# Side-chain swaps in an antibody Fv against the phosphocarrier protein HPr

A histidine marks the site of interest on HPr, a bacterial phosphocarrier protein that relays a phosphoryl group during sugar uptake. In this HPr, from the Terrabacteria group, the histidine sits in a loop between a helix bearing basic residues and a helix bearing hydrophobic ones. The binder is an antibody Fv. All structures and effects described here come from computation, not from experiment.

Target sequence: MPEIKVRIASPVGLHARPASQFVKAAARHGGPVSIARPGAEPVDARSMLSVLSLAIGHGEEVVITAEGDNADATLAELSRLVSTADA

Starting Fv: VH: EVQLVESGGGLIQPGGSLRLSCAASGLTLSDYYMHWVRQAPGKGLEWVSVLKDNGNTYYADSVKGRFTISRNNSKNTLYLQMNSLRAEDTAIYYCARDQGLDDVSWGQGTLVTVSS VL: DIQMTQSPSSVSASVGDRVTITCRASQGVNGILAWYQQKPGKAPQLLIYAEAFLASGVPPRFSGSGSGTDFTLTITSLQPEDFASYYCQQDYDDGPYTFGGGTKVEIK

Predicted structure:
């Protein structure tokens, strides 16, 4: 199951526009996408409610997993969205 | 503290032109999505236009080709140029700045009346 | 375009009543939906974002819920200051907004 570990660069964490862009990109994937803190139970990355409930802050590491066709491309896009700092 | 102040509203005849301004303080306007939203008397909210932080613009079909959203970064001011005005453009026009989710704020509006 | 259908258009209620307002999106919006409160002569104010999260300063008698395309705003004990119009708004499109038609809540 393809996965990637990435650090959240956004100063506000996974919130505001960074969070909405992440969820929209995950939702465009043709299969399941999940996100979790390392070692924790994953939540549906395609659900804004679930993602915001994690309350992921600036500088935290997360594990993102994707299933199905184009999973590696989806993970690369999601990694880029969250690892690019908004200043 | 963030403040958005609209101005430039008034009474204009059908077919006329008007330019609305939204002066921003407490923020650098070009860092945000900036919207115009209008409300006709006694009616609901209607989105008009957005200028994204990357400079891209989008318009409601009802104003496309007649209205132009723009900004002047040195004055930290958003504009709405309204041409070929119609009676149905009569509304209070609000500007709003938007960084997504709960990071949103609105001005108090400026009234445009289009009437013979 | 994502269309937002809101009902009812108006409701008359007494202080202490439970009021429910519904909003339906023409396509899925992944919970990226807001609710606004607007009092006469004032700008709209954000009430709820991301389907169910209360904006700063919003009292807990307000709540939001939903699934897929159907969303609900609930006021569990209506207060005199809740006399206002309420609008749902999708924020799923990157840039454009779409508002529901609004619900006017009148206090008896």
């Amino acid at each position: 199951m393809p996965e990637i570990k990435v650090r959240i660069a956004s100063p506000v964490g996974l919130h505001a526009r960074p969070a909405s862009q992440f969820v929209k990109a995950a939702a465009r994937h043709g299969g399941p996408v999940s996100i979790a803190r390392p070692g924790a139970e994953p939540v549906d990355a395609r659900s804004m409610l679930s993602v915001l409930s994690l309350a992921i802050g600036h500088g935290e590491e997360v594990v993102i997993t994707a299933e199905g066709d184009n999973a590696d491309a989806t993970l690369a896009e999601l990694s880029r969205l969250v690892s690019t700092a908004d200043a | 503290e963030v403040q958005l102040v609209e101005s430039g509203g008034g009474l204009i005849q059908p077919g006329g032109s008007l330019r609305l301004s939204c002066a921003a303080s407490g923020l650098t306007l070009s860092d945000y999505y900036m919207h115009w939203v209008r409300q006709a008397p006694g009616k609901g909210l209607e989105w008009v236009s957005v200028l994204k932080d990357n400079g891209n613009t989008y318009y409601a079909d009802s104003v496309k080709g007649r209205f132009t959203i723009s900004r002047n970064n040195s004055k930290n001011t958003l504009y709405l140029q309204m041409n070929s005005l119609r009676a149905e453009d009569t509304a209070i026009y609000y500007c709003a700045r938007d960084q997504g989710l709960d990071d949103v704020s609105w001005g108090q509006g400026t009234l445009v009346t289009v009437s013979s | 375009d994502i269309q937002m259908t809101q009902s009812p258009s108006s409701v008359s209620a007494s202080v202490g009543d439970r009021v429910t307002i519904t909003c339906r999106a023409s396509q899925g919006v992944n919970g990226i939906l807001a609710w606004y409160q607007q009092k006469p002569g004032k700008a709209p104010q954000l009430l709820i974002y991301a389907e169910a999260f209360l904006a700063s300063g919003v009292p807990p008698r307000f709540s939001g819920s939903g699934s897929g395309t159907d969303f609900t705003l609930t006021i569990t004990s209506l207060q005199p200051e809740d006399f206002a119009s309420y609008y749902c708004q999708q924020d799923y499109d990157d840039g454009p907004y779409t508002f529901g038609g609004g619900t006017k809540v009148e206090i008896k």

Residues are numbered sequentially along each chain, not by an antibody scheme. Binder positions are labelled heavy or light, and numbered residues without a label belong to HPr.

In the starting model, CDR-H3 meets His15, Ala16 and Arg17 and reaches Met48 and Leu52. CDR-L1 and CDR-L2 cover the stretch from Arg46 to Leu52, and CDR-L3 faces Gln21 and Lys24. Each step is compared with the parent sequence, meaning the best design up to that point.

## Step 1: heavy Q99I/light Y92T

Heavy Gln99 in CDR-H3 shares a main-chain hydrogen bond with Arg17. Light Tyr92 in CDR-L3 rests against Lys24 and bonds to it through its own backbone. The pair is disfavored by the calculation and is dropped.

Heavy Ile99 holds no lasting contact, light Thr92 only grazes Lys24, and neighboring heavy Asp98 loses its backbone bond to Arg17. A looser hold on either basic residue could account for the result.

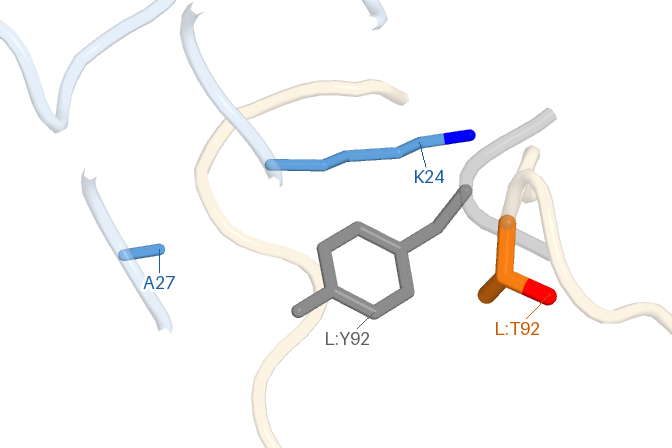
Light Y92T beside Lys24 and Ala27, with the old side chain in gray, the new one in orange and target residues in blue. Each close-up shows one of several predicted models, with close polar atoms joined by dashes; the description keeps to bonds found in a majority of the models.

## Step 2: heavy L101D/light F53L

Heavy Leu101 in CDR-H3 lies among His15, Ala16, Met48 and Leu52, while light Phe53 in CDR-L2 covers Leu49 and Leu52. Predicted binding is essentially unchanged, so the parent sequence stays.

Heavy Asp101 retains only Ala16, and light Leu53 only Leu49. Elsewhere, light Asp91 and light Asp94 form salt bridges with Arg17, which may offset the lost packing.

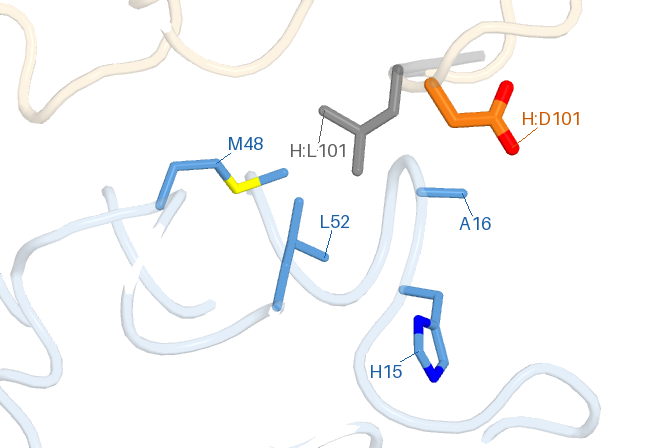
Heavy L101D with His15, Ala16, Met48 and Leu52 of HPr.

## Step 3: heavy L101E

Glutamate replaces the leucine that spans His15, Ala16, Met48 and Leu52. The variant comes out level in the prediction and is not adopted.

Heavy Glu101 still lies against His15, Ala16 and Leu52, and it hydrogen-bonds to His15 and the Ala16 backbone. However, heavy Asp102 gives up its bond to His15, and heavy Asp98 its salt bridge to Arg17. The polar gains and losses appear to cancel.

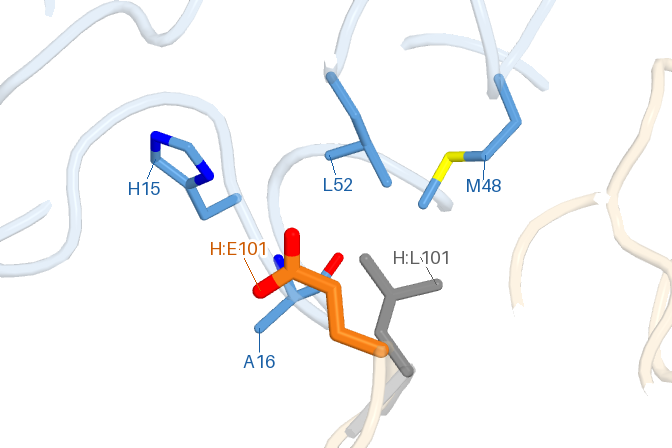
Heavy L101E with His15, Ala16, Met48 and Leu52 of HPr.

## Step 4: light V29I

Light Val29 in CDR-L1 has no persistent contact with HPr. Predicted affinity stays about the same, and valine is retained.

Isoleucine does not engage the target either. The loop presumably absorbs a slightly larger hydrophobic residue without shifting its neighbors.

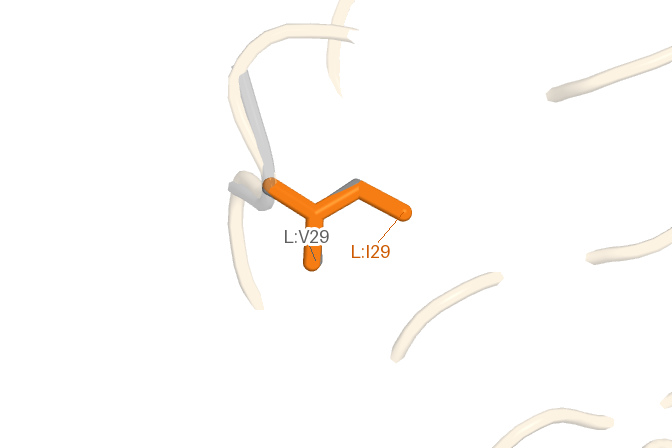
Light V29I, with no target residue near enough to be drawn.

## Step 5: light F53M/D94E

Light Phe53 sits on Leu49 and Leu52, and light Asp94 in CDR-L3 hydrogen-bonds to Gln21. The calculation neither favors nor disfavors the pair, leaving the parent sequence in place.

The longer light Glu94 forms salt bridges with Arg17 and Lys24 and a hydrogen bond with Ser20. Light Met53 keeps Leu49 but misses Leu52. The swaps may offset each other, or the salt bridges may yield little once the charges have shed their water.

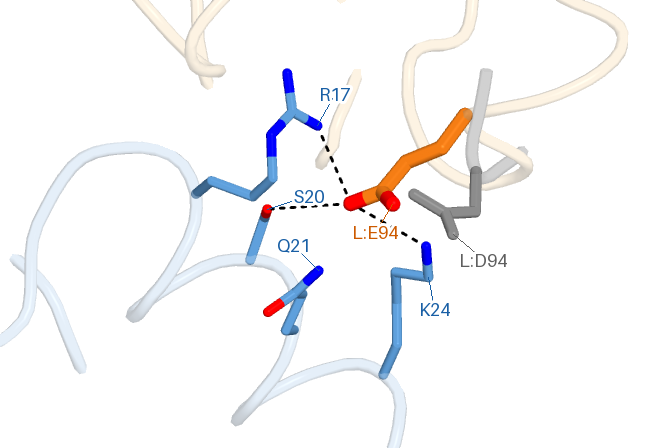
Light D94E with Arg17, Ser20, Gln21 and Lys24 of HPr.

## Step 6: light Y49H/F53D

Light Tyr49, a framework residue, leans on His15, and light Phe53 contacts Leu49 and Leu52. Predicted binding is sharply reduced, and both swaps are discarded.

The variant cannot be placed reliably on HPr, so its contacts are unknown. A carboxylate facing the leucines is a plausible cause, although the loss of the tyrosine may contribute as well.

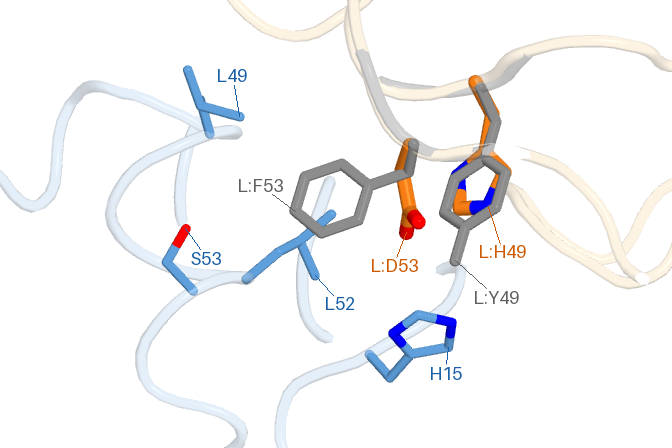
Light Y49H/F53D laid onto the pose of the parent sequence, with His15, Leu49, Leu52 and Ser53 of HPr.

## Step 7: light G31S

Light Gly31 in CDR-L1 makes only glancing contact with Met48. Predicted affinity increases, and light G31S enters the parent sequence.

Serine fits against both Met48 and Leu49. In addition, light Tyr49 reaches Leu52 and the backbone of light Asp91 bonds to Lys24. The small side chain probably fills space that glycine leaves open and helps the light chain settle onto the target.

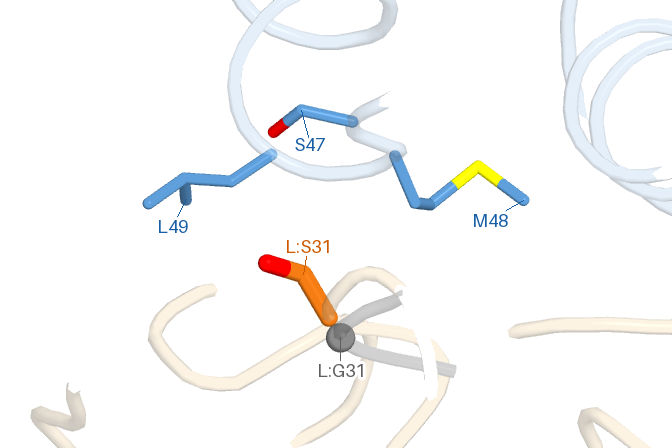
Light G31S with Ser47, Met48 and Leu49 of HPr.

## Step 8: heavy Y33R/light S31D

Heavy Tyr33 in CDR-H1 lies along Arg17, and light Ser31 touches Met48 and Leu49. This combination comes out far behind in the prediction and is set aside.

No dependable model of the complex emerges. Arginine next to Arg17 would bring like charges together, and aspartate would put a charge beside hydrophobic residues. Either could be responsible.

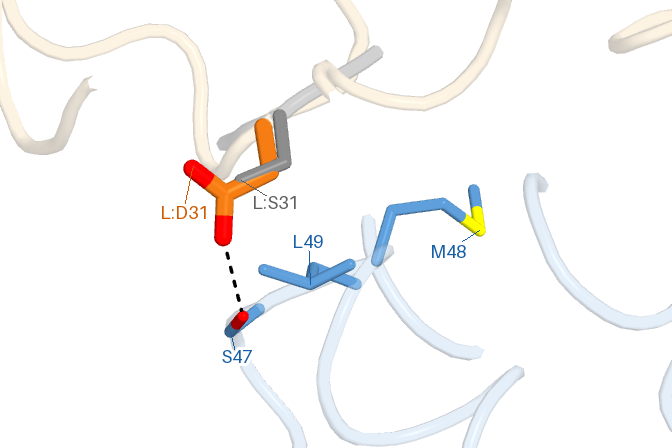
Light S31D with Ser47, Met48 and Leu49 of HPr.

## Step 9: light V29D/E51N

Light Val29 stays clear of the target, and light Glu51 in CDR-L2 just brushes Leu49. The swaps are predicted to destabilize the complex greatly and are not kept.

Neither new residue engages HPr steadily. Light Asn30 loses its packing on Arg46 and its main-chain bond to Met48, and light Ser31 slips off Met48, although light Asp93 gains a salt bridge to Arg28. One reading is that a hydrophobic residue at light position 29, whether valine or isoleucine, supports the shape of CDR-L1. The paired swaps leave this unproven.

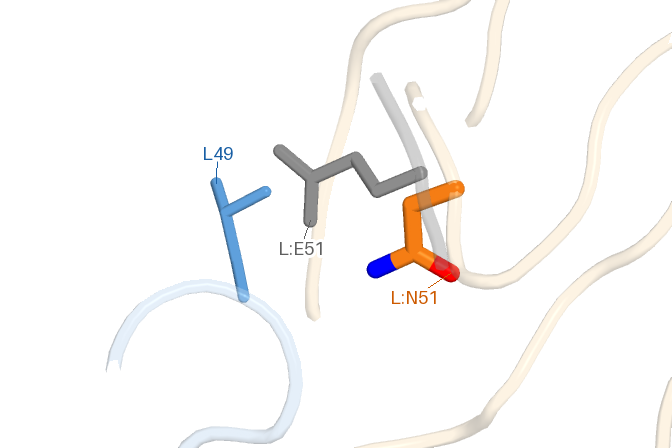
Light E51N with Leu49 of HPr.

## Step 10: heavy D98P/light F53P

Heavy Asp98 holds Arg17 through a salt bridge and a backbone hydrogen bond, while light Phe53 rests on Leu49 and Leu52. The calculation strongly disfavors the prolines, and the parent sequence stands.

The placement of the Fv is too uncertain to assign contacts. Proline removes the acid at one position and the aromatic ring at the other, and its constrained backbone may distort either loop.

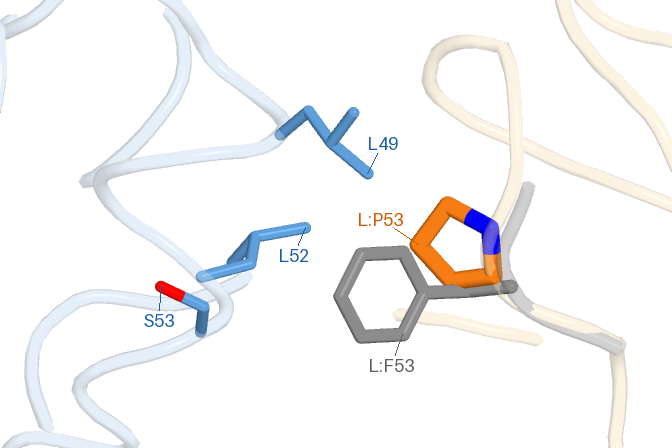
Light F53P laid onto the pose of the parent sequence, with Leu49, Leu52 and Ser53 of HPr.

## Step 11: heavy Y33D/light Y49V

Heavy Tyr33 flanks Arg17, and light Tyr49 now spans His15 and Leu52. Predicted affinity decreases steeply, so both tyrosines remain.

Heavy Asp33 and heavy Asp53 form salt bridges with Arg17, but heavy Asp98 loses its own. Light Val49 has no stable contact, and heavy Asp102 releases His15. The new charge pairs seem to displace an existing one without making up for the missing aromatic packing.

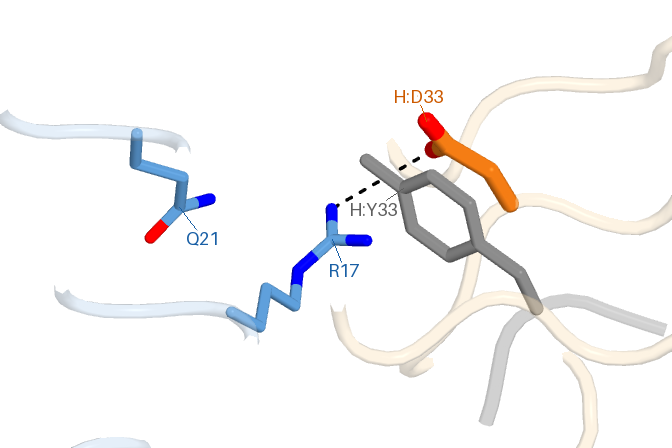
Heavy Y33D with Arg17 and Gln21 of HPr.

## Step 12: light Y92D

Light Tyr92 meets Lys24 with both its side chain and its backbone. The swap is strongly disfavored by the calculation and is rejected.

Despite its complementary charge, light Asp92 scarcely reaches Lys24. Light Asn30 also loses its hold on Arg46 and Met48. This suggests that the large ring both packs against the lysine and helps position the adjacent CDR-L1.

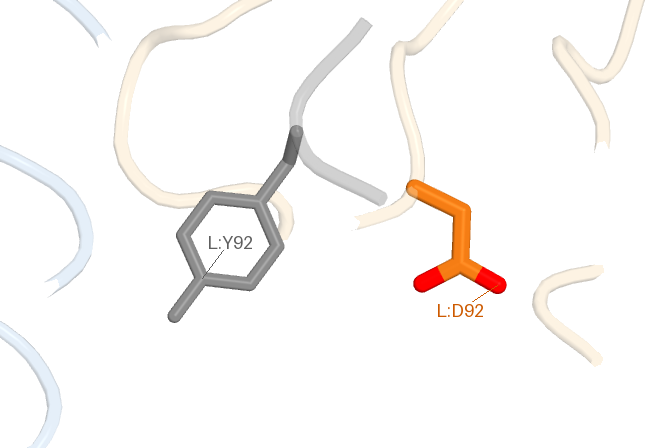
Light Y92D, with the old binder laid onto the new pose and no target residue near enough to be drawn.

## Step 13: light F53I/D94S

Light Phe53 covers Leu49 and Leu52, and in the current parent sequence light Asp94 forms a salt bridge with Lys24. Predicted binding is reduced, and neither swap is carried forward.

Light Ile53 keeps both leucines, whereas light Ser94 finds no steady partner and light Tyr49 comes away from Leu52. The missing salt bridge is a likely contributor, though the branched isoleucine could also disturb nearby packing.

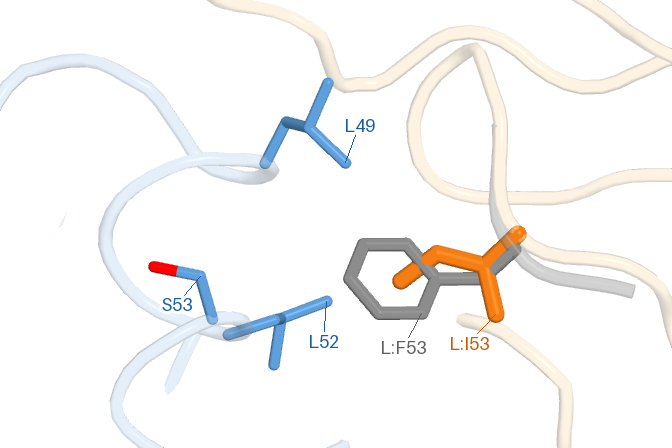
Light F53I with Leu49, Leu52 and Ser53 of HPr.

## Step 14: light I32L/P96I

Light Ile32 in CDR-L1 sits between Lys24 and Met48, and light Pro96 in CDR-L3 has no regular contact with HPr. The pair comes out ahead in the prediction and joins light G31S in the parent sequence.

Light Leu32 touches the same residues as before, and light Ile96 remains off the target, so the contacts do not explain the gain. A closer fit of leucine and a change in CDR-L3 conformation are both possible, and neither swap can be credited alone.

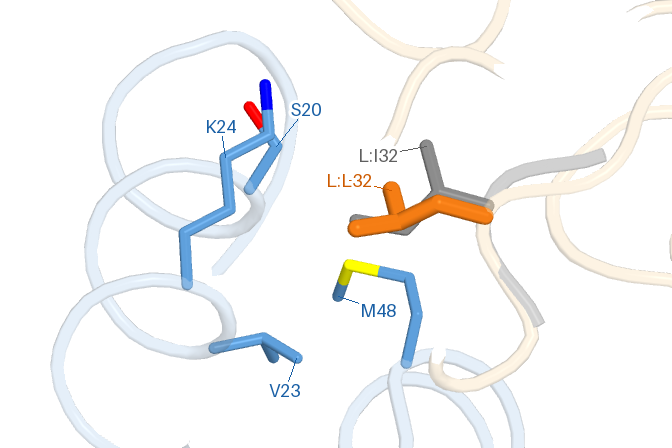
Light I32L with Ser20, Val23, Lys24 and Met48 of HPr.

## Step 15: heavy Q99L/light F53S

Heavy Gln99 bonds to Arg17 main chain to main chain, and light Phe53 lies over Leu49 and Leu52. A large decrease in predicted affinity follows, and the variant is dropped.

The Fv adopts a different pose, with heavy Leu99 against Ala16 and Met48 and its backbone bonded to Ser20. Light Ser53 makes no lasting contact. Removing hydrophobic surface from one loop while adding it to another may draw the binder into a poorer arrangement.

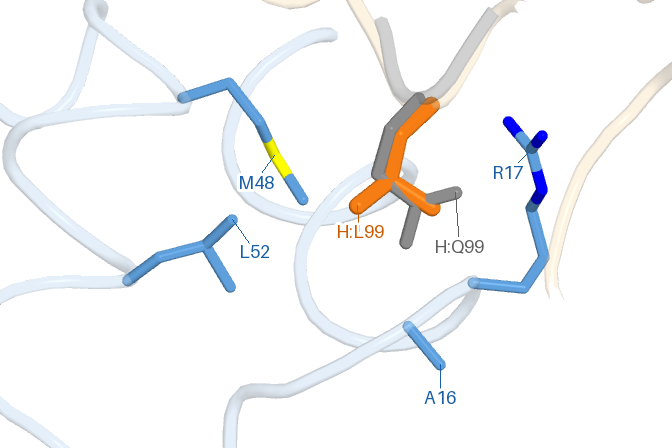
Heavy Q99L, with the old binder laid onto the new pose, beside Ala16, Arg17, Met48 and Leu52 of HPr.

## Step 16: light S31D/Y92T

Light Ser31 abuts Met48 and Leu49, and light Tyr92 now lies across Lys24 and Ala27. These swaps are predicted to destabilize the complex severely, and the parent sequence is kept.

Light Asp31 preserves the packing and hydrogen-bonds to Ser47 and the Met48 backbone. Light Thr92 hardly meets Lys24, and light Asn30 loses its bond to the Arg46 backbone. Both the missing ring and a partly buried charge could carry a cost.

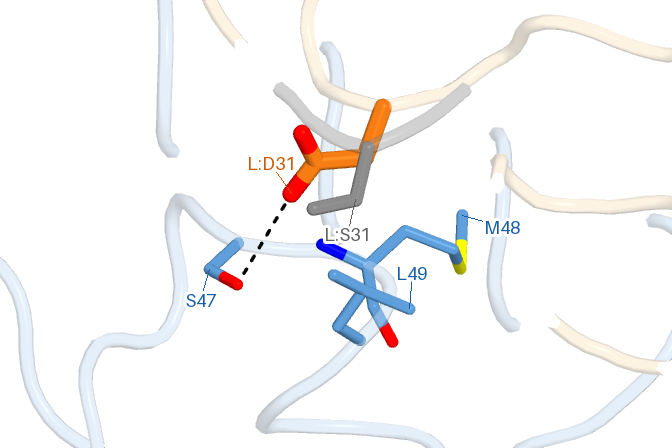
Light S31D with Ser47, Met48 and Leu49 of HPr.

## Step 17: heavy L101W

Tryptophan replaces the leucine lodged among His15, Ala16, Met48 and Leu52. The variant falls far behind in the prediction, and leucine stays.

Heavy Trp101 contacts only Ala16. Light Tyr92 also leaves Lys24, which gains contacts with light Asp91 and light Asp94. Since aspartate and glutamate are tolerated at this position in earlier steps, the likely problem is bulk, with the indole too large for the available space.

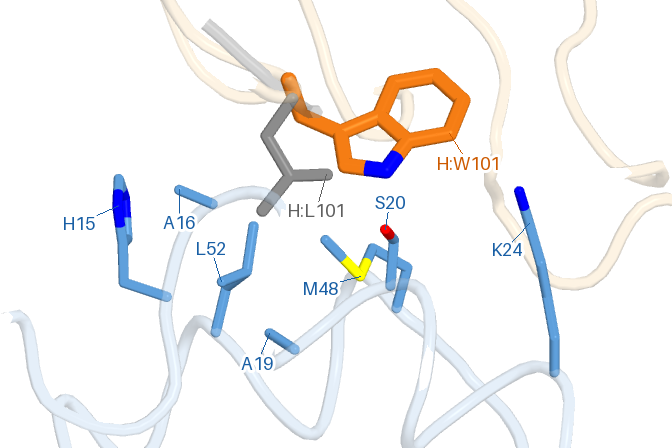
Heavy L101W with His15, Ala16, Ala19, Ser20, Lys24, Met48 and Leu52 of HPr.

## Step 18: light S31D

Light Ser31, in contact with Met48 and Leu49, is here the only residue swapped. Predicted binding is greatly reduced, and serine is retained.

Light Asp31 keeps both contacts and adds a hydrogen bond to Ser47, so the contacts alone do not account for the loss. Stripping water from a carboxylate beside hydrophobic side chains probably costs more than that bond returns. The same penalty may operate in steps 8 and 16.

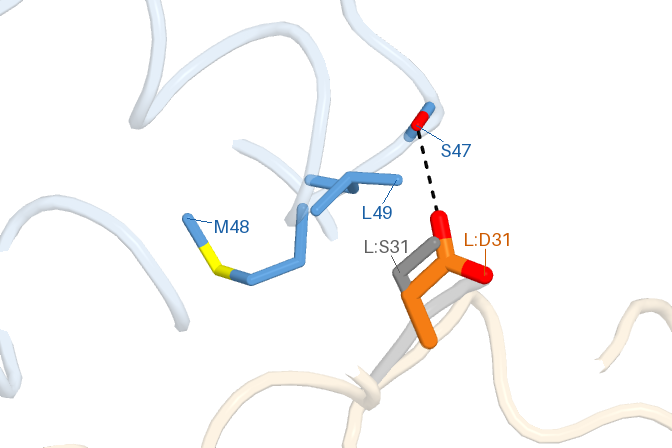
Light S31D with Ser47, Met48 and Leu49 of HPr.

## The resulting design: light G31S/I32L/P96I

The best design overall combines the swaps of steps 7 and 14 and leaves the heavy chain unaltered. The calculation favors it over the starting Fv, and its interface is predicted with moderate confidence.

Final Fv: VH: EVQLVESGGGLIQPGGSLRLSCAASGLTLSDYYMHWVRQAPGKGLEWVSVLKDNGNTYYADSVKGRFTISRNNSKNTLYLQMNSLRAEDTAIYYCARDQGLDDVSWGQGTLVTVSS VL: DIQMTQSPSSVSASVGDRVTITCRASQGVNSLLAWYQQKPGKAPQLLIYAEAFLASGVPPRFSGSGSGTDFTLTITSLQPEDFASYYCQQDYDDGIYTFGGGTKVEIK

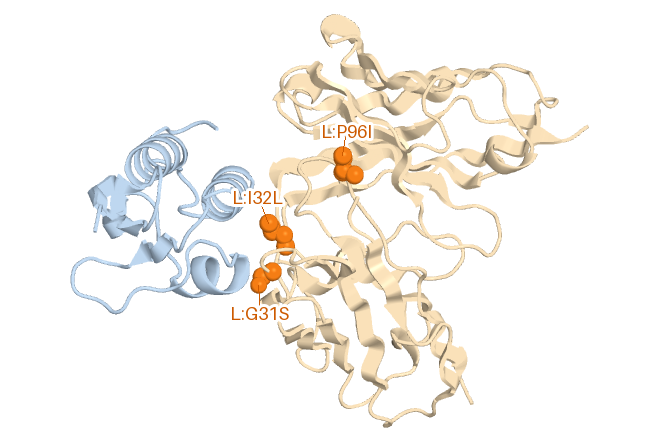
The whole final complex, with HPr in pale blue, the Fv in pale orange and the side chains that differ from the start as orange spheres.

## What the predictions favor in a binder to HPr

On the basic helix, the predictions favor acids accompanied by aromatic rings. Arg17 is held by heavy Asp98, heavy Tyr33 and the backbone of heavy Gln99. Lys24 is held by light Tyr92, light Leu32, light Asp94 and the backbone of light Asp91. Light position 94 appears to accept either acid, but trading a ring for an acid is disfavored, as light Y92D shows by itself.

Around Met48, Leu49 and Leu52, the preference is for uncharged residues that fit closely. Light Asn30 bonds to the target backbone, and light position 31 does best with a small neutral serine. Light Leu32 is favored together with light Ile96, and light position 29 tolerates valine or isoleucine. Light position 53 seems to suit phenylalanine, leucine or methionine, and light position 49 its tyrosine, although the evidence at both comes only from paired swaps.

Beside His15, heavy position 101 accepts leucine or an acid of modest size, while tryptophan is strongly disfavored. The predictions thus argue most clearly against excess bulk there and against aspartate at light positions 31 and 92. With less certainty, they also argue against prolines at contact positions, added positive charge near Arg17, and small polar residues facing the target's leucines.